# Engineering a nanobody against a VapC toxin

The target is a bacterial VapC family toxin of a type II toxin-antitoxin system.

Target sequence: MKTIAIDASVVLKWYLDDESHGSEALTLLNSFVANEIELVAPALLEYEVISGLIIAQRRGRIPEPTLADAISAFQALNIRMEDISALGLRILFYSKKYDRSAYDAAYLAVAEQVKADFITADRALYNAVHNDLNWVKLIQA

Starting nanobody, numbered sequentially along the chain: QVQLVESGGGLVQPGRSLRLSCAASGYNFSVLIYAWYRQAPGKQRELVASITIVGITYYADSVKGRFTISRDNGKNTVYLQMNSLKPEDTAVYYCNVKGSNYWGQGTQVTVSS

In silico complex, binder last:
Amino acid sequence: MKTIAIDASVVLKWYLDDESHGSEALTLLNSFVANEIELVAPALLEYEVISGLIIAQRRGRIPEPTLADAISAFQALNIRMEDISALGLRILFYSKKYDRSAYDAAYLAVAEQVKADFITADRALYNAVHNDLNWVKLIQA
Amino acid sequence: QVQLVESGGGLVQPGRSLRLSCAASGYNFSVLIYAWYRQAPGKQRELVASITIVGITYYADSVKGRFTISRDNGKNTVYLQMNSLKPEDTAVYYCNVKGSNYWGQGTQVTVSS
């Protein structure tokens, strides 16, 4: 079973992008639920997904009554959360080398630790690292 | 393994209604996005409607205002309510986990006088 690391930019497409009828993000979700792949992320993912859904609701992208349902559906997925307690120096390395936040660097460090491809919809992050890190992939929507 | 079973198709007169059901099993129903597709003889399969995890819906222009997709997480079932049926709605209707290769076997809808 292949392990894939993801960030909030991918997860938010599952709940906010109702126009993505053949998107790669939906393929990842469906493969995960079917037990064809494993998904991993730092525990930061949960915070970022909840924050992103709240912001989306405030901007009118989803109705307020559905906000709790989206959060509950995400939590019910039980995506494997990796502990970053031993990754501080790798987070520092990625943050300095690619001029990225510690938050972005945490996703890179987790993907490196578990030897997984990291799939993101964040073009700025992808552009910053993909020439050096061939295991970082950009998902199209 | 994901299993999808459609039902509710049949022969009806123009202007009448049908309700299609898609029973899903073998996975956590509530965390997936579902779609109905249809395929008329000699045509490509086309998206009819989809419903997200949180109940946000999409409809093809040809069915908008006449068809309604819904889901019941308690019964692990997706529905397609088809009102004001027209002969051009004649097709095999398929339930699909959106973005996947998981399809039901299809149910025939025939609209004819």

All structures and effects on binding described here are computed rather than measured.

## The interface across the three CDRs

Mutant 1 combines Y58F in CDR2 with Y102R in CDR3. Y58 has no steady partner, while Y102 rests on target A34 and hydrogen-bonds to target E36. Predicted affinity decreases, and no reliable binding mode emerges. Arginine could in principle pair with the glutamate, but it may be a poor substitute for a flat ring against the alanine. The loss of the Y58 hydroxyl could also contribute.

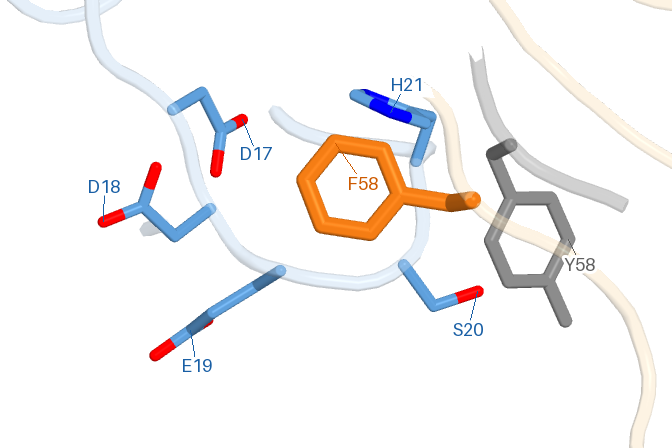
Y58F near target D17, D18 and E19, with the old side chain in gray, the new one in orange and target residues in blue. Throughout, dashed lines are the polar contacts of just the one model drawn; the text counts only contacts that most of the models share.

Mutant 2 pairs V31T in CDR1, where valine touches target V33 and L77, with Y58R at the unengaged CDR2 position. Predicted affinity is essentially unchanged, so the starting sequence remains the working design. T31 keeps only the L77 contact, while R58 forms a salt bridge with target D17. A gain in charge pairing may offset a loss of hydrophobic packing.

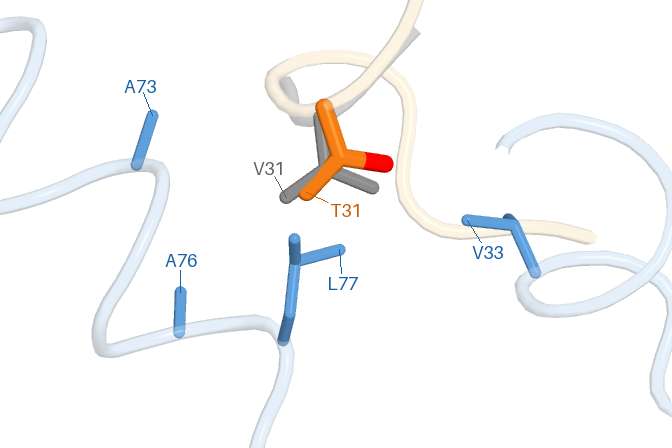
V31T beside target V33, A73 and L77.

Mutant 3 carries I56F in CDR2 and V97S in CDR3, whose original side chains only graze target I62 and N30, respectively. The pair is predicted to destabilize the complex, and the nanobody cannot be placed with confidence. Such light contacts do not explain the loss.

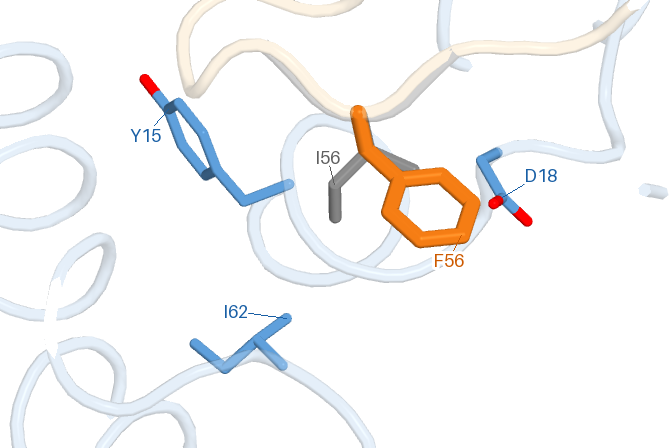
I56F overlaid on the working design's pose, near target Y15, D18 and I62.

## CDR2 and its neighbors

Mutant 4 introduces Y27F in CDR1 and I53L in CDR2. Y27 lies against target V33, and I53 against target Y15. Predicted affinity falls, leaving the binding mode uncertain. Both mutations are conservative, but leucine branches farther from the backbone than isoleucine and may fit the target's ring differently. The two effects cannot be separated here.

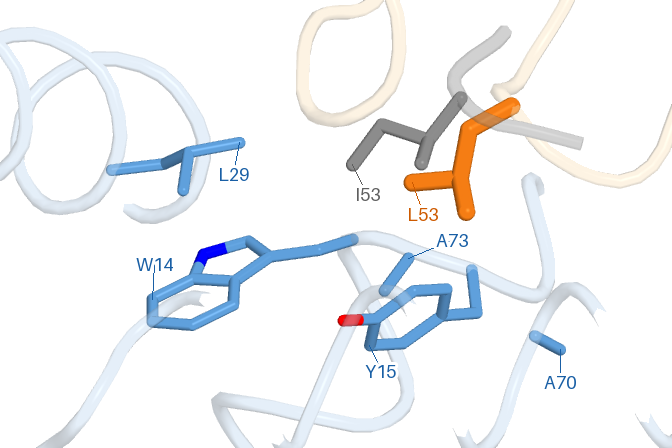
I53L among target W14, Y15, L29 and A73.

Mutant 5 makes the single mutation I56S, at the residue that brushes target I62. The modelled complex is about as stable as before, and the mutation is not kept. Serine touches target D17 and hydrogen-bonds to it. This position apparently tolerates a small polar group, although a new hydrogen bond need not bring a net gain when it competes with water.

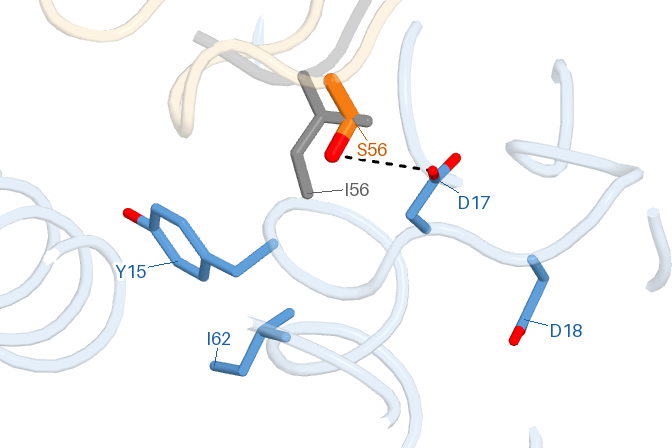
I56S near target D17, D18 and I62.

Mutant 6 joins I53L to V54T. I53 contacts target Y15, and V54 sits against target T66 and A70 on a helix. Together the mutations are predicted to destabilize the complex, and no dependable placement is found. Threonine matches valine in shape but may bring a hydroxyl into a spot that suits a methyl. I53L, shared with mutant 4, is an equally plausible cause.

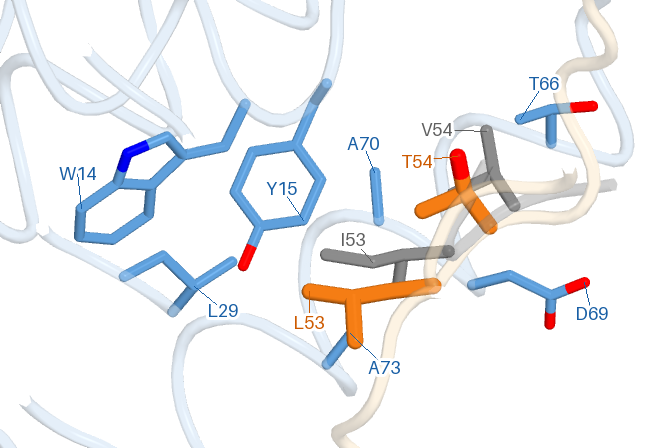
V54T and I53L with target W14, Y15, T66 and A70.

## CDR3 and the helix around target L26

Mutant 7 is G99Y alone. The CDR3 glycine has no side chain and makes only glancing contact with target T27 and N30. Predicted affinity increases, and this mutant becomes the working design. Y99 lies against target S23 and L26, and a backbone hydrogen bond links it to target N30. Binder L32 also gains a contact with target L29. The ring probably covers helix surface that glycine left bare, and replacing glycine may also stiffen the loop.

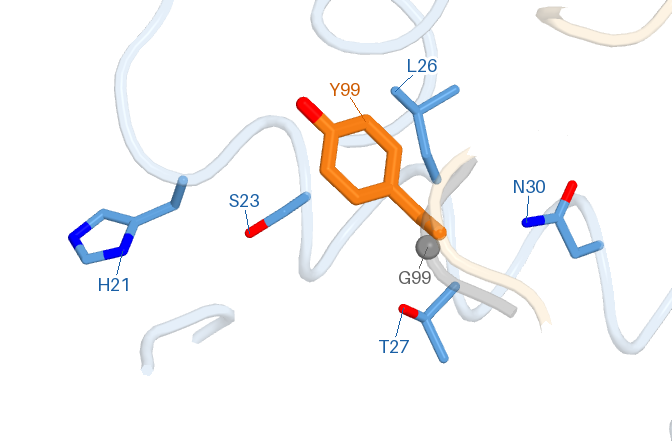
G99Y alongside target S23, L26, T27 and N30.

Mutant 8 combines L32E in CDR1 with V54T. In the working design, L32 contacts target L29 and V33, while V54 meets target T66, D69 and A70. Predicted affinity drops sharply, with no credible binding mode. Burying a carboxylate against two hydrocarbon side chains is probably costly, though V54T may share the blame.

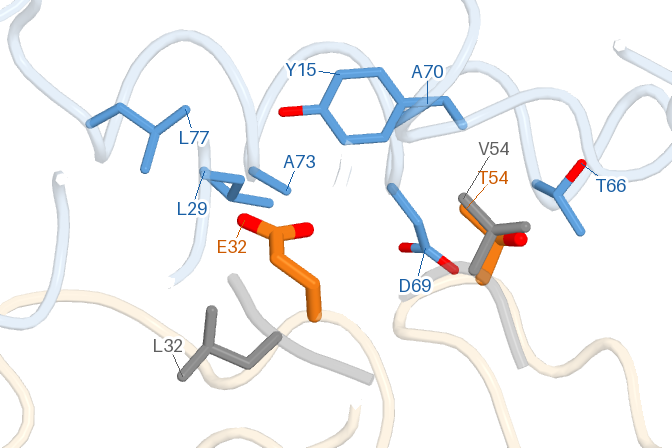
V54T and L32E overlaid on the working design's pose, with target L29, T66, D69 and A70.

Mutant 9 brings together V31I and Y99R. V31 now touches target V33, A73 and L77, and Y99 covers target S23 and L26. The combination is predicted to destabilize the complex severely, and its geometry becomes uncertain. An extra carbon may crowd position 31, or a flexible, charged arginine may replace the ring's packing poorly.

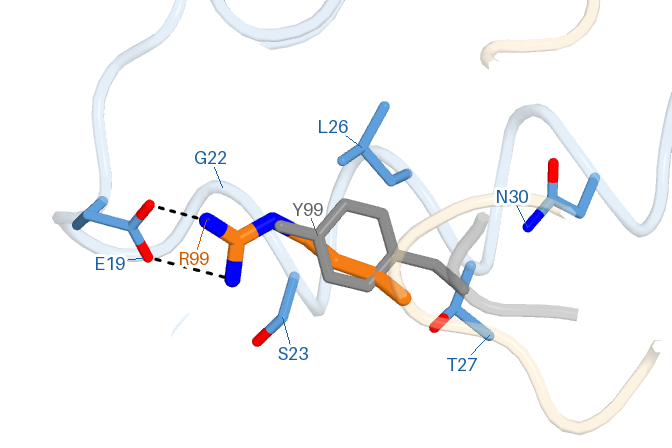
Y99R near target S23, L26, T27 and N30.

## CDR2 around target W14, Y15 and D17

Mutant 10 carries I53V and Y58F. In the working design, I53 reaches both target W14 and Y15, and Y58 hydrogen-bonds to target D17. There is a large decrease in predicted affinity, and the nanobody has no well-defined placement. Each mutation removes a small group that could matter: a methyl near the target's rings, and the hydroxyl that serves the aspartate.

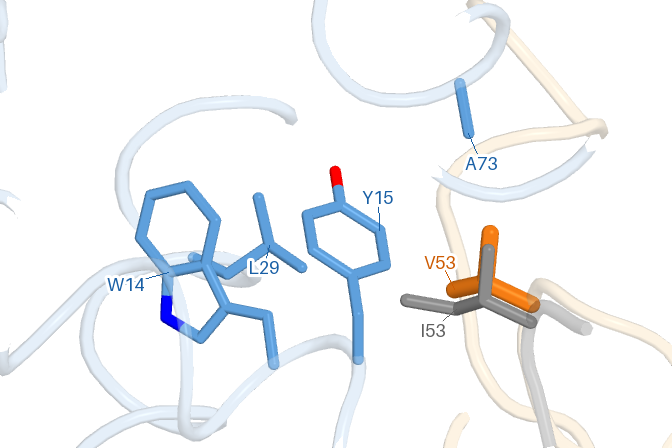
I53V beside target W14, Y15, L29 and A73.

Mutant 11 isolates I53V, shortening the side chain that meets target W14 and Y15. Predicted affinity again decreases steeply, without a reliable binding mode. This mutation is therefore enough to account for mutant 10. Valine may be too short to reach the rings, and the losses in both I53L mutants are consistent with a need for isoleucine's shape as well as its size.

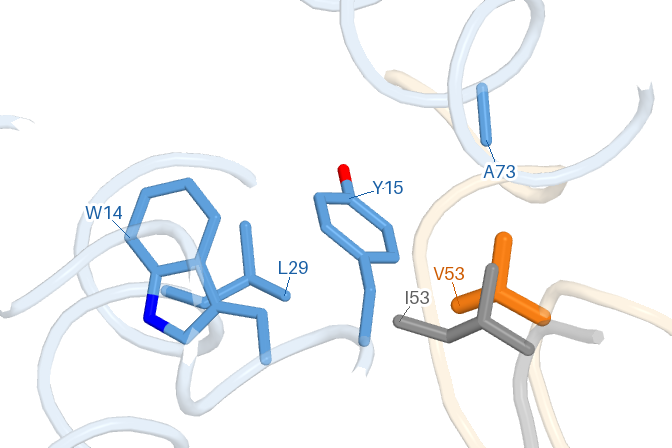
I53V as a single mutation, with target W14 and Y15.

Mutant 12 pairs T52L with Y58R. T52 just grazes target D17, to which Y58 is hydrogen-bonded. These mutations are predicted to destabilize the complex. L52 presses against D17 and R58 forms a salt bridge with it, but three binder residues lose target contacts: L32 with L29, I53 with W14, and V54 with D69. The bulkier leucine may shift the nanobody, giving up more packing elsewhere than it gains locally.

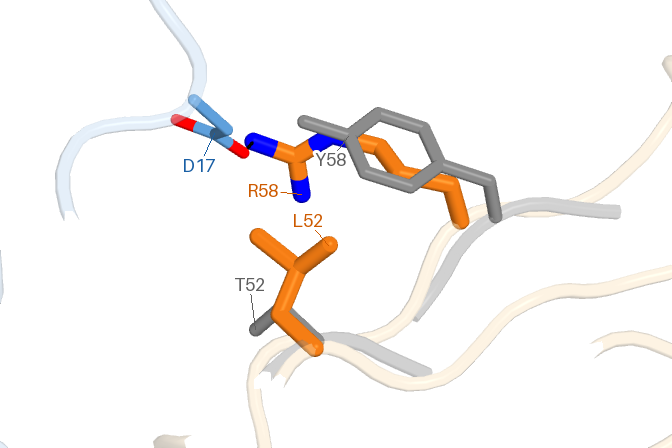
Y58R and T52L around target D17.

## Helix contacts and the interface rim

Mutant 13 combines L32Y, at the contact with target L29 and V33, and Y99F, at the contact with target S23 and L26. Predicted affinity decreases greatly, and the binding mode is unresolved. Phenylalanine preserves the ring at 99 and needs no hydroxyl for a backbone hydrogen bond, so crowding at 32 is the likelier explanation, though it is not tested alone.

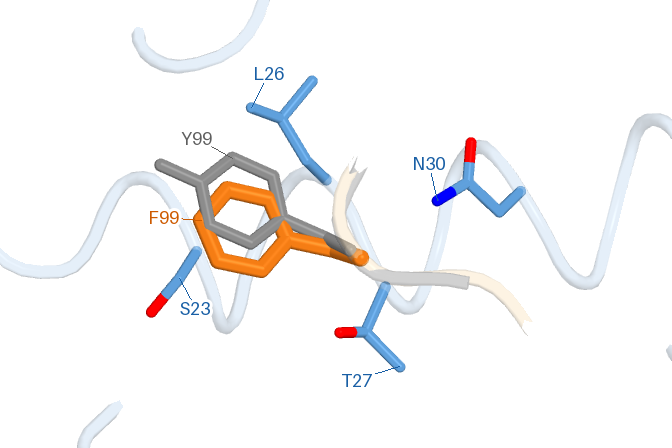
Y99F overlaid on the working design's pose, near target S23, L26 and N30.

Mutant 14 makes only V54H, replacing the valine that sits against target T66, D69 and A70. This is predicted to destabilize the complex strongly, and no convincing placement remains. Histidine is both larger and more polar. Taken with the two V54T mutants, the result suggests that this helix face suits a compact, nonpolar side chain.

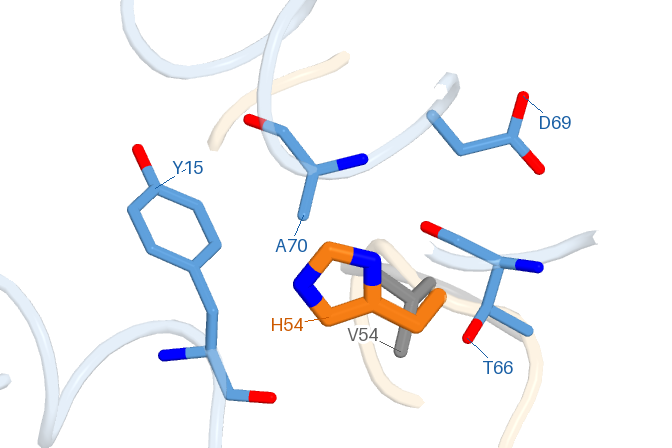
V54H overlaid on the working design's pose, facing target T66, D69 and A70.

Mutant 15 introduces I56L and Y102W. I56 currently contacts target D17, while Y102 touches target A34 and hydrogen-bonds to target E36. Predicted affinity rises, and both mutations enter the working design. L56 now meets target P63 in a loop, and W102 spreads over target N30 and A34, giving up the bond to E36. Nonpolar contact with the proline, the broader indole ring, or both may be responsible.

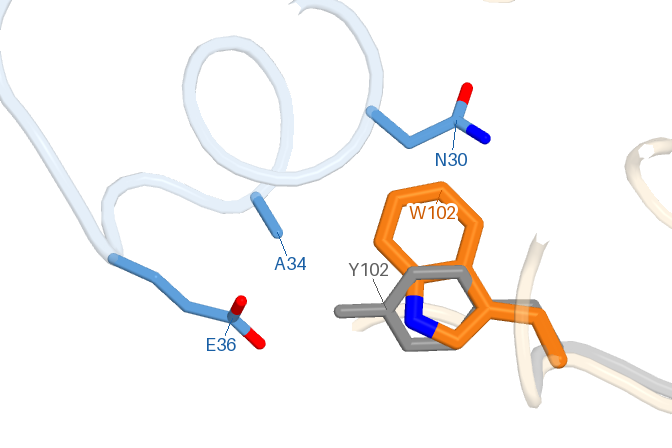
Y102W beside target N30, A34 and E36.

Mutant 16 carries I33L in CDR1 and Y99I. Both original residues contact target L26, and Y99 also covers target S23. Predicted affinity falls a long way, with no trustworthy binding mode. Both replacements are hydrophobic, so a poor match in shape around L26 is a plausible cause, though neither mutation is isolated.

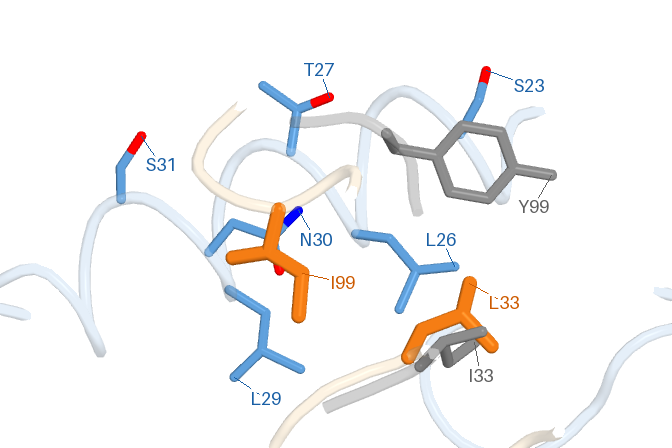
Y99I and I33L overlaid on the working design's pose, around target S23, L26 and N30.

Mutant 17 combines I33M with Y58R. I33 rests on target L26, and Y58 once more lacks a steady partner. The pair is predicted to stabilize the complex substantially and is carried into the working design. R58 forms a salt bridge with target D17, while M33 only skims L26. The salt bridge is an appealing explanation, but it also appears in mutants 2 and 12 with no net benefit. Its value may depend on the accompanying mutations, or flexible methionine may let the surfaces settle together.

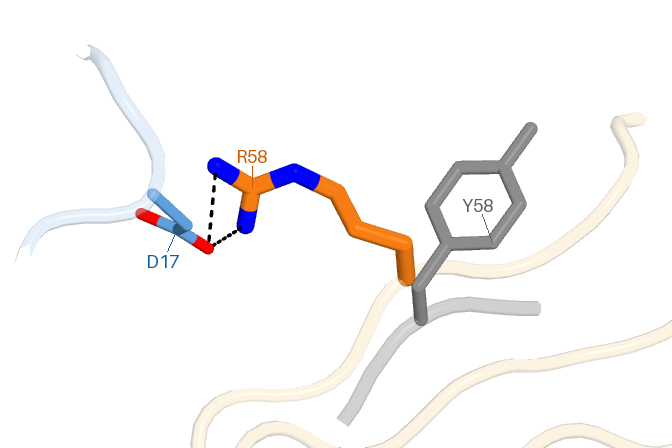
Y58R with target D17.

Mutant 18 pairs L32K with W102F. L32 contacts target L29 and V33, and W102 now rests on target A34 alone. A large decrease in predicted affinity follows, and the nanobody cannot be placed reliably. As with glutamate in mutant 8, a charge at 32 probably suits this hydrophobic patch poorly. The smaller ring at 102 may add to the loss.

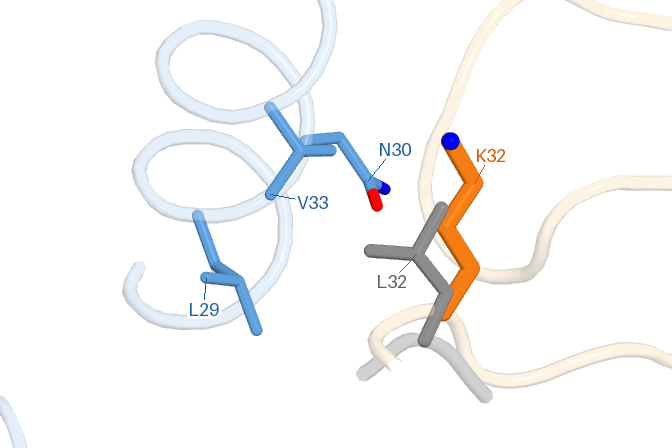
L32K facing target L29, N30 and V33.

## What the target asks of a binder

Mutant 17 is the best design overall. It carries I33M, I56L, Y58R, G99Y and Y102W, its interface is modelled with confidence, and its predicted affinity is far higher than that of the starting nanobody.

Final sequence: QVQLVESGGGLVQPGRSLRLSCAASGYNFSVLMYAWYRQAPGKQRELVASITIVGLTRYADSVKGRFTISRDNGKNTVYLQMNSLKPEDTAVYYCNVKYSNWWGQGTQVTVSS

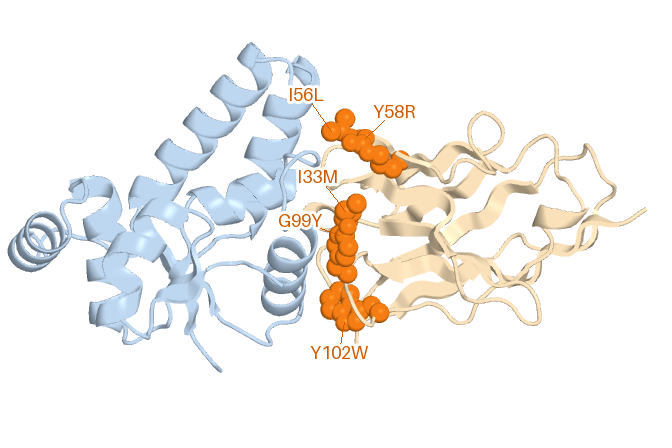
The final complex, with the target in pale blue, the binder in pale orange and the mutated side chains as orange spheres.

The predictions favor closely fitted, mostly nonpolar side chains against the target's helices. In CDR1, Y27, V31 and L32 surround target V33, with V31 reaching target L77 and L32 reaching target L29. In CDR2, isoleucine at 53 fits target W14 and Y15, and valine at 54 fits target T66, D69 and A70. In CDR3, tyrosine at 99 covers target S23 and L26, the one gain traced to a single mutation, while the backbone at 98 and 99 hydrogen-bonds to target N30.

The rim appears more adaptable. There the predictions favor leucine at 56 against target P63 together with tryptophan at 102 over target A34, and arginine at 58 paired with target D17 when methionine occupies 33.

The clearest mutations to avoid are valine at 53 and histidine at 54, each strongly destabilizing on its own in the models. Charged or bulky residues at 32, replacements for Y99 and leucine at 52 also accompany predicted losses, though only in double mutants. A new salt bridge or hydrogen bond is not enough by itself, and appears most useful when the surrounding packing is preserved.